Target, a BAG domain-containing protein from Chromatiaceae: MSMPAIQEQFPTTQVHSIESSPSTHDGSDHEQGWGLQRQQIAQHLLRDVETQRLPEALAIRKQVFSGEPITTAESDILAQMVKTVDQAAALMDDEQDLGNVRRGVAKLRDEILARASLN

Starting design, a 92-residue minibinder: DELSIKEMIKFFEDLIDFLSKSDDPELSKFKKDLKPLLGKAKELEEMEKNGGEDSERYRKEKAQLEAAAGYLFDKYPDIIDEFAREYKKKKQ

Folding the sequences together gives this model.
Amino acid sequence: MSMPAIQEQFPTTQVHSIESSPSTHDGSDHEQGWGLQRQQIAQHLLRDVETQRLPEALAIRKQVFSGEPITTAESDILAQMVKTVDQAAALMDDEQDLGNVRRGVAKLRDEILARASLN
Amino acid sequence: DELSIKEMIKFFEDLIDFLSKSDDPELSKFKKDLKPLLGKAKELEEMEKNGGEDSERYRKEKAQLEAAAGYLFDKYPDIIDEFAREYKKKKQ
């Protein structure tokens, strides 16, 4: 549950908080309700998987399939990837067809772990 | 391992109180992110009081709340670690 302490910094600028988007807004201030927050979280999680977690998992796969053992840290990275997709799927009501993504990342993790057990 | 909705509400309220002890902008941001979750948790508590805790809607929405909370806790890990240490002291 605890994350590395490197994440001490916090976004210090509000540059895009004033973005005048012609898209929809309620006419009230920028406060967000539960439904909008839930959707935004799911989008952030999926973007994180696509841009960071999946590439990390593929790099681990490359190392393991070359014969390298898997470390505890790398195993945790694979577990976190699957967890992140599961969180996003729960938030998206599964109506957004995340089943293929969930199965894909779980299969990737399982293939890496299975190959690692042979090394 | 699953928290009851009442336990989740208590946890969120205690965390919000902890975050309110300082004017630190990061703590204020986390507090602001938590308020919709607390509101939803209270909505689920009302549903439970009316006998709805076995419904598919209740279970689905509670799972969504848990996922959102997990995301927020992962976003603020140092704060959560500090809160956990303070919370443990007070529970003795």

The site is mostly helical. The target's W34 lies against P36, L37 and K40 of binder helix 2, and Q64, L65 and A68 of helix 3. Binder Y71 meets the target's I41, H44 and L45, while binder K60 forms a salt bridge with the target's D93.

All structures and outcomes here are computed, and none has been confirmed by experiment. Each variant is built on the template, the best design so far.

## Variant 1: L72E, K88R

With L72E and K88R, the binder is predicted to grip the target better. On helix 3, L72 only grazes the target's Q37, whereas E72 hydrogen-bonds to it. A carboxylate can accept a bond from the glutamine amide, which leucine cannot. Position 88, on helix 4, makes no lasting contact either way. The new bond is a plausible cause, but the edits come together and the pose shifts. This variant becomes the template.

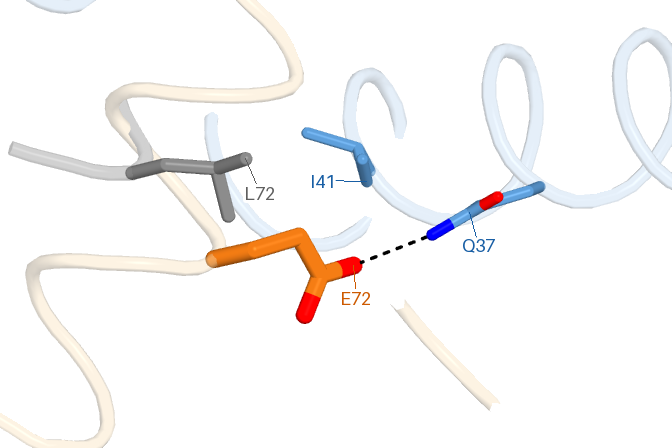
L72E beside the target's Q37 and I41, with the old side chain gray, the new one orange and target residues blue. Dashes in these pictures mark polar contacts in a single prediction; the text goes by what most predictions agree on, which may be fewer bonds.

## Variant 2: P36E, K40M

Once P36E and K40M are made, the binder is expected to grip far more loosely than the template. Binder P36 nestles against the target's G33, W34 and Q37, and K40 lies along W34. The variant has no reliable placement, so its contacts are unknown. A charge may suit the indole less well than proline's compact ring does. Both edits are dropped.

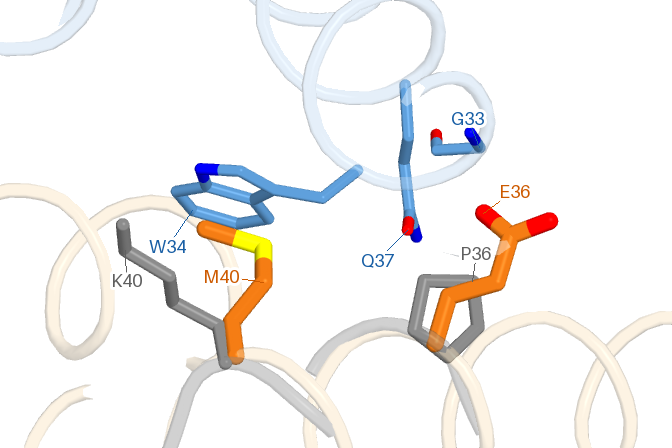
P36E and K40M laid onto the template's pose, near the target's G33, W34 and Q37.

## Variant 3: K40V, L65M, A68W

The K40V, L65M, A68W variant probably binds far less strongly. All three original side chains touch the target's W34, and no convincing complex forms without them. Valine has less reach than lysine, and tryptophan needs much more room than alanine, so the fit around the indole may be spoiled. The template stays.

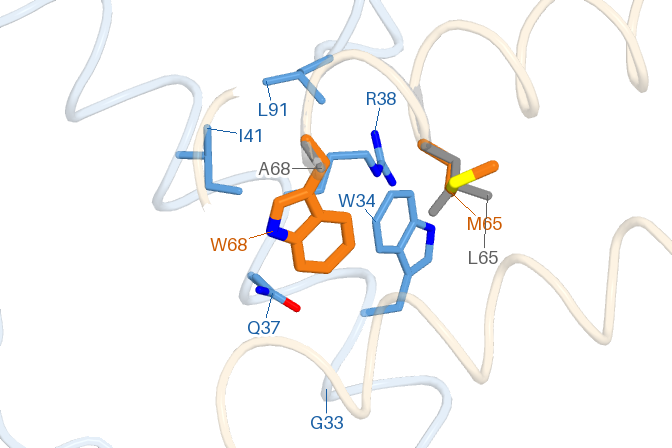
A68W and L65M laid onto the template's pose, with target residues including W34, R38 and I41.

## Variant 4: P36Y, L65N, E72R

Assessed P36Y, L65N and E72R; the binder is predicted to underperform the template badly. Two nonpolar neighbors of the target's W34 become bulky or polar, and the acidic partner of the target's Q37 turns basic. Any of these could matter, and the pose is too uncertain to separate them. None is kept.

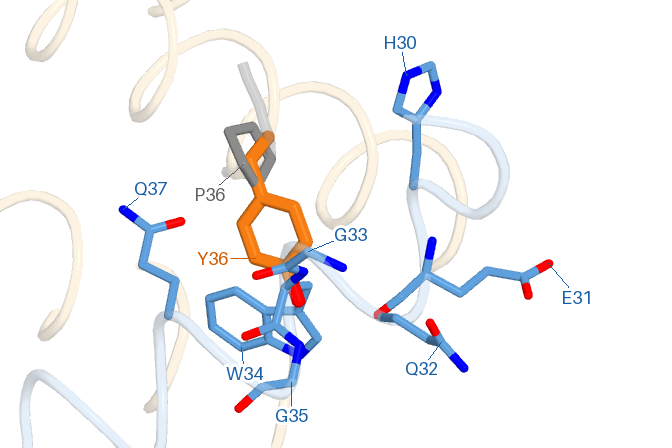
P36Y laid onto the template's pose, near target residues including H30, G33, W34 and Q37.

## Variant 5: P36N, Q64Y

Think of P36N with Q64Y as a large downgrade to predicted binding. In the template, binder Q64 rests against the target's W34, R38 and L91, and hydrogen-bonds to D93 and the backbone of A90. A rigid tyrosine is unlikely to reproduce that arrangement, though the proline beside W34 is also lost. The variant finds no dependable pose and is set aside.

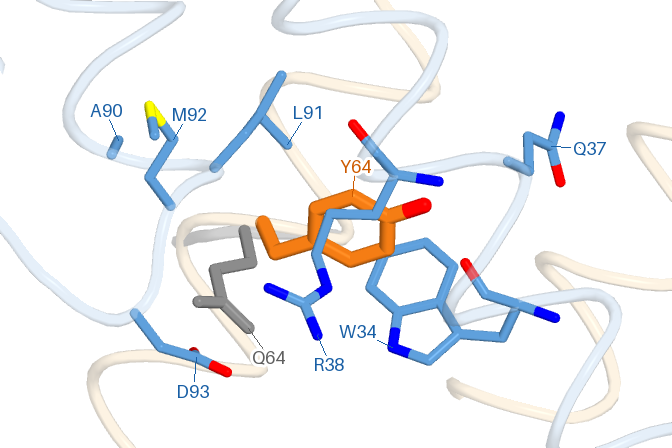
Q64Y laid onto the template's pose, among target residues including W34, R38, A90 and D93.

## Variant 6: L37H, K60R, Q64R

With L37H, K60R and Q64R, the modelled grip is far worse, and the docking is unresolved. Histidine replaces a hydrophobic contact with the target's W34, and R64 would bring positive charge near the target's R38. K60R looks milder, since it keeps the charge and K60 now only skims the target's M92 and D93. The template is unchanged.

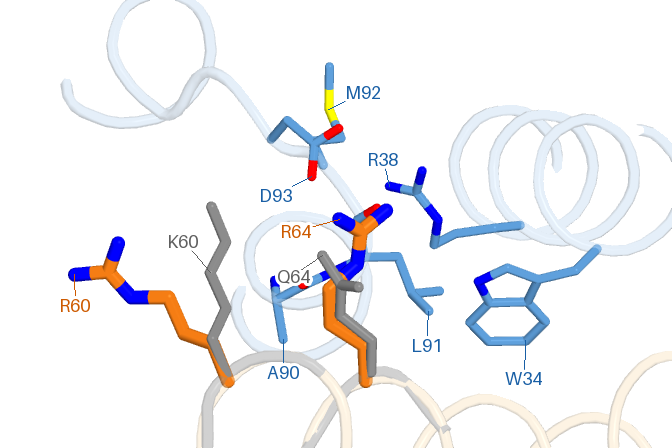
Q64R and K60R laid onto the template's pose, near target residues including R38, M92 and D93.

## Variant 7: K60R, A67H, Y71I

Once K60R, A67H and Y71I are made, the predicted grip is far looser. Binder A67 touches the target's L91 and makes a backbone hydrogen bond to Q87; histidine may be too polar there. Binder Y71 covers the target's I41, H44 and L45 and hydrogen-bonds to H44, which isoleucine's side chain cannot do. No trustworthy pose emerges to test either idea, and the edits are discarded.

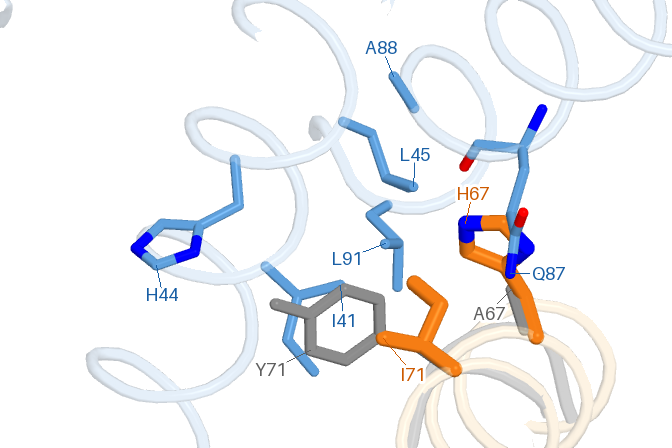
A67H and Y71I laid onto the template's pose, with target residues including I41, H44, L45 and L91.

## Variant 8: K40Y, Q64E, L65I

The K40Y, Q64E, L65I variant probably binds much more weakly. Glutamate keeps glutamine's shape but cannot donate a hydrogen bond to the backbone of the target's A90, and it may repel D93. The other edits reshape contacts with the target's W34. With the placement in doubt, these remain inferences, and the template stands.

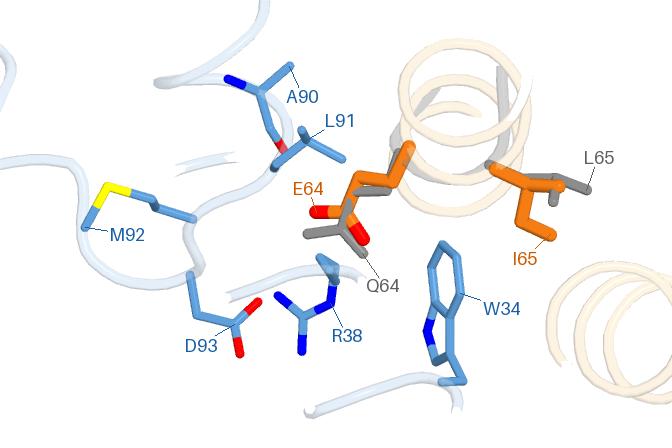
Q64E and L65I laid onto the template's pose, near target residues including W34, A90 and D93.

## Variant 9: D33G, K60Q, A67I

Assessed D33G, K60Q and A67I; computed binding falls far below the template's. Binder D33 has a backbone hydrogen bond with the target's Q37, and glycine could loosen helix 2 there. K60Q removes a positive charge near the target's D93, while A67I adds hydrophobic surface by its L91. The variant does not settle on the target, leaving the cause open, and is dropped.

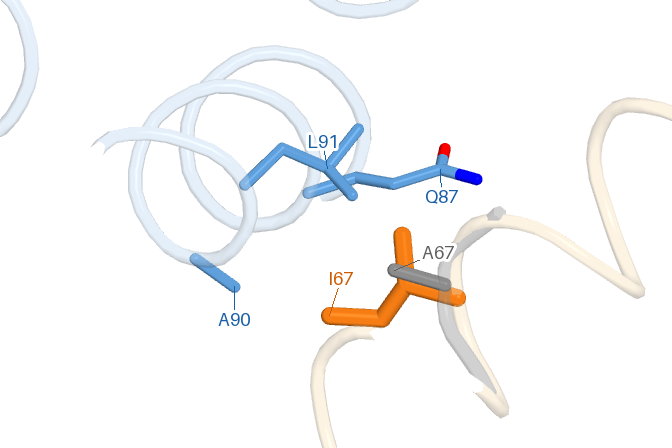
A67I laid onto the template's pose, beside the target's Q87, A90 and L91.

## Variant 10: D33E, Q64R, A68T

Think of D33E, Q64R and A68T as a steep downgrade in expected binding. D33E conserves the charge near the target's Q37. Arginine again displaces the hydrogen-bonding Q64, and branched threonine may crowd the target's W34 where alanine fits. No credible pose results, so the template remains.

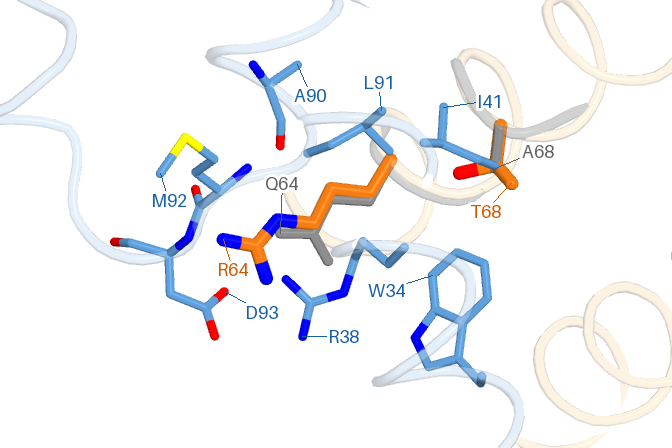
Q64R and A68T laid onto the template's pose, near target residues including W34, R38 and D93.

## Variant 11: D33L, A68E, E72T

With D33L, A68E and E72T, the binder is predicted to grip far worse and has no well-defined position. E68 would press a larger, charged group against the target's W34. Both edits at 33 and 72 alter hydrogen-bond partners of the target's Q37, which threonine may be too short to reach. None carries forward.

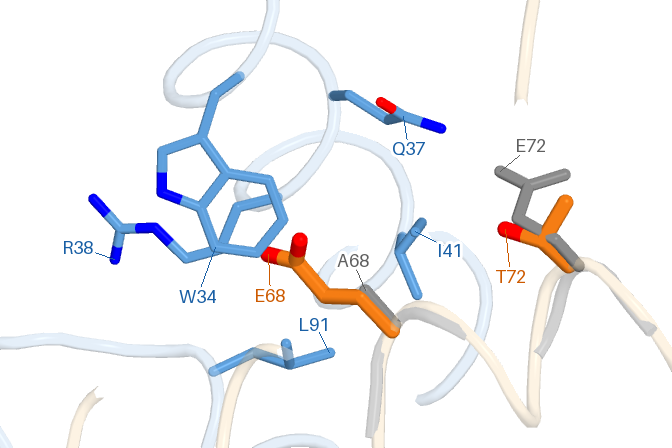
A68E and E72T laid onto the template's pose, near target residues including W34, Q37 and I41.

## Variant 12: D33K, Q64M, A68T

Once D33K, Q64M and A68T are made, the expected grip is much looser than the template's. Methionine resembles Q64 in length but lacks the amide that bonds to the target's A90 and D93. Position 33 also reverses charge, and 68 again grows beside the target's W34. The pose is unreliable, so no single edit can be blamed. The template holds.

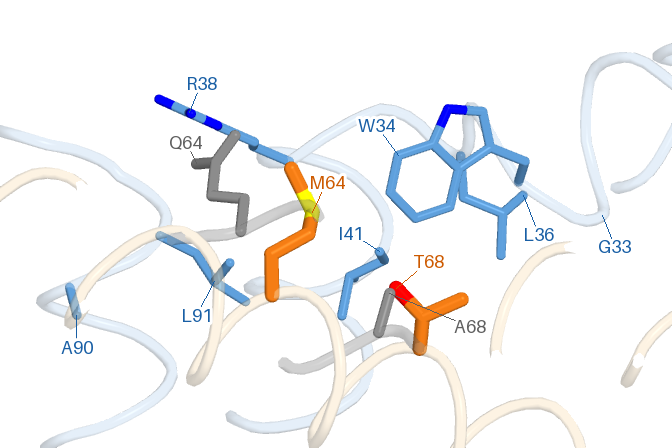
Q64M and A68T with target residues including W34, R38, A90 and L91.

## Variant 13: P36S, K40M, Y71L

The P36S, K40M, Y71L variant probably binds far less strongly, and its arrangement on the target is unclear. Two contacts with the target's W34 change. Leucine at 71, like isoleucine earlier, stays hydrophobic but gives up the broad ring and the hydrogen bond to the target's H44, which may contribute. These edits are left behind.

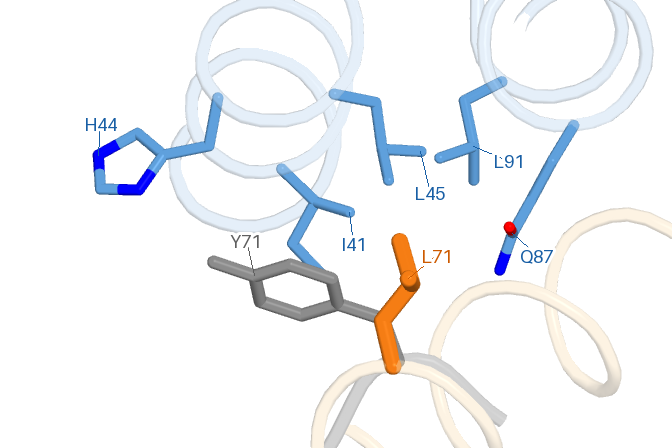
Y71L laid onto the template's pose, near target residues including I41, H44 and L45.

## Variant 14: K10I, A63R, F73V

Assessed K10I, A63R and F73V; the binder is predicted to outperform the template. None of these positions had a stable target contact. Now R63, on helix 3, forms a salt bridge with the target's E95, a charge pairing that alanine cannot offer. The pose shifts, and binder Q64 gains a hydrogen bond to the backbone of the target's M92. I10 on helix 1 and V73 on helix 3 still make no steady contact, though they could act through the fold. The credit cannot be divided, and all three enter the template.

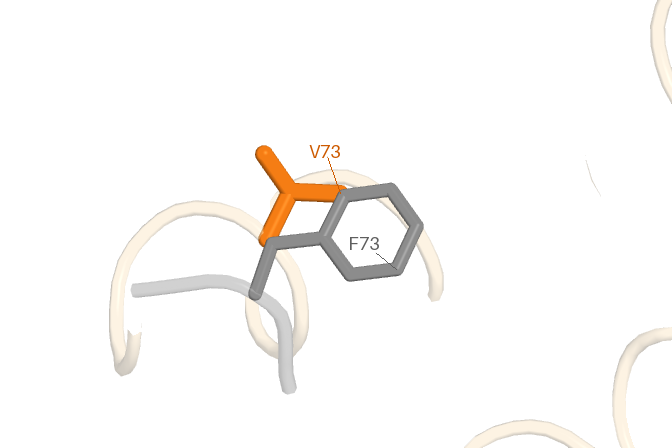
F73V, with no target residue close enough to draw.

## Variant 15: K6P, M8Y

Think of K6P with M8Y as about neutral for predicted binding. Neither helix 1 position engages the target consistently before or after, which may explain the indifference. Binder L65 loses its contact with the target's W34 at no evident cost. The template is retained.

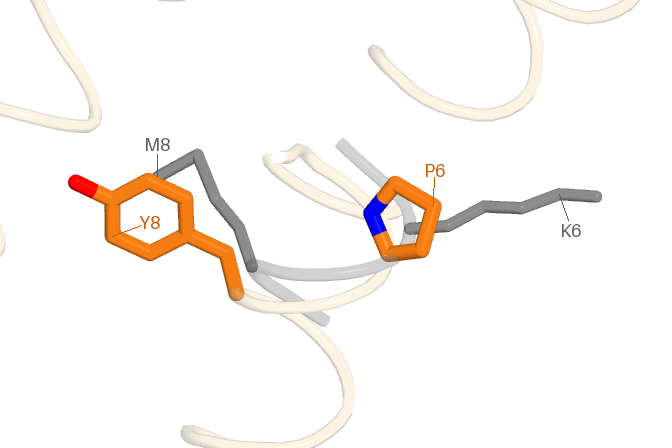
K6P and M8Y, with no target residue near enough to show.

## Variant 16: E7Q, A67I, G70D

With E7Q, A67I and G70D, the modelled grip is better. On helix 3, G70 merely brushed the target's Q87; D70 lies against the target's S2 and M3 and hydrogen-bonds to the M3 backbone. I67 loses alanine's backbone bond to the target's Q87 but fits against Q87 and L91. Since A67I also appeared in variant 9, its effect evidently depends on context or is outweighed by accompanying edits. The binder's new Q7 just grazes the target's Q7.

The pose shifts: binder L3 meets the target's M3 and Q7, binder F11 meets its I6, and binder Q64 loses the bond to M92. Engaging the target's N-terminus plausibly explains the gain, though no edit is isolated. All three are kept.

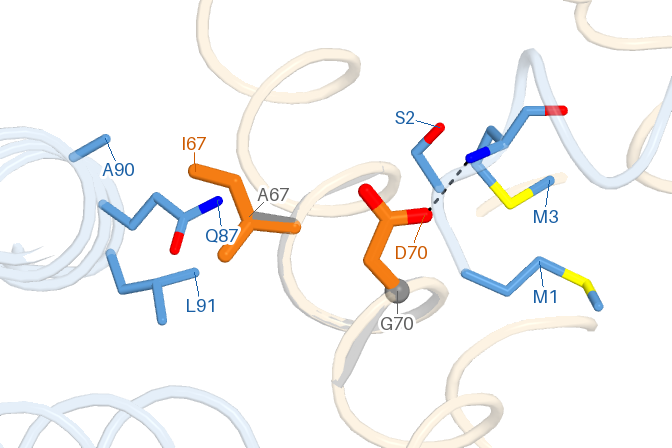
A67I and G70D, with the old binder laid onto the new pose, near target residues including S2, M3, Q87 and L91.

## Final design

Variant 16 is the best overall: DELSIKQMIIFFEDLIDFLSKSDDPELSKFKKDLKPLLGKAKELEEMEKNGGEDSERYRKEKRQLEIAADYEVDKYPDIIDEFAREYRKKKQ

It carries E7Q, K10I, A63R, A67I, G70D, L72E, F73V and K88R. Its predicted binding is far better than the starting design's, and the interface is modelled with confidence.

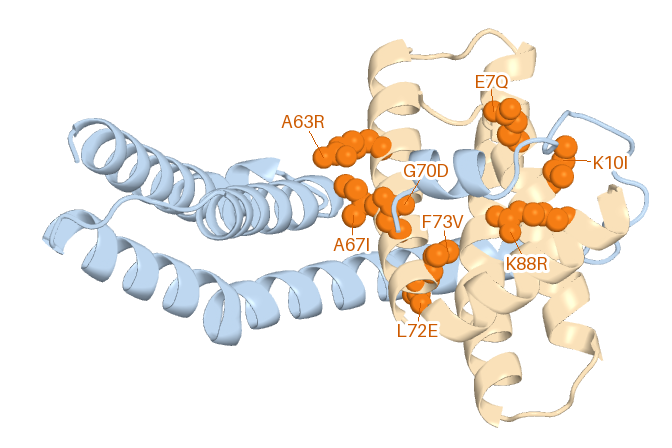
The final complex, with the target pale blue, the binder pale orange and side chains that differ from the start as orange spheres.

## What this target wants

The predictions favor keeping the binder's cradle around the target's W34: compact P36, aliphatic L37 and L65, long K40 and small A68. They also favor glutamine at 64, bonding to the backbone of the target's A90, and tyrosine at 71, covering its I41, H44 and L45. The target's Q37 takes hydrogen bonds from binder D33 and E72, and its L91 accepts alanine or isoleucine at 67.

The predicted gains come from sets of edits around this core. Arginine at 63 arrives with one, although its salt bridge does not persist in the final pose. Aspartate at 70 bonds to the target's N-terminal backbone. In the final complex, hydrophobic binder side chains cover that end too: V73 meets the target's M1 and I6, I10 its V15, and F11, F83 and Y87 its F10.

The predictions argue against adding bulk or charge beside the target's W34, or replacing binder P36, Q64 or Y71. Those edits were always made in combination, so the warning is firmer for the cluster than for any single position.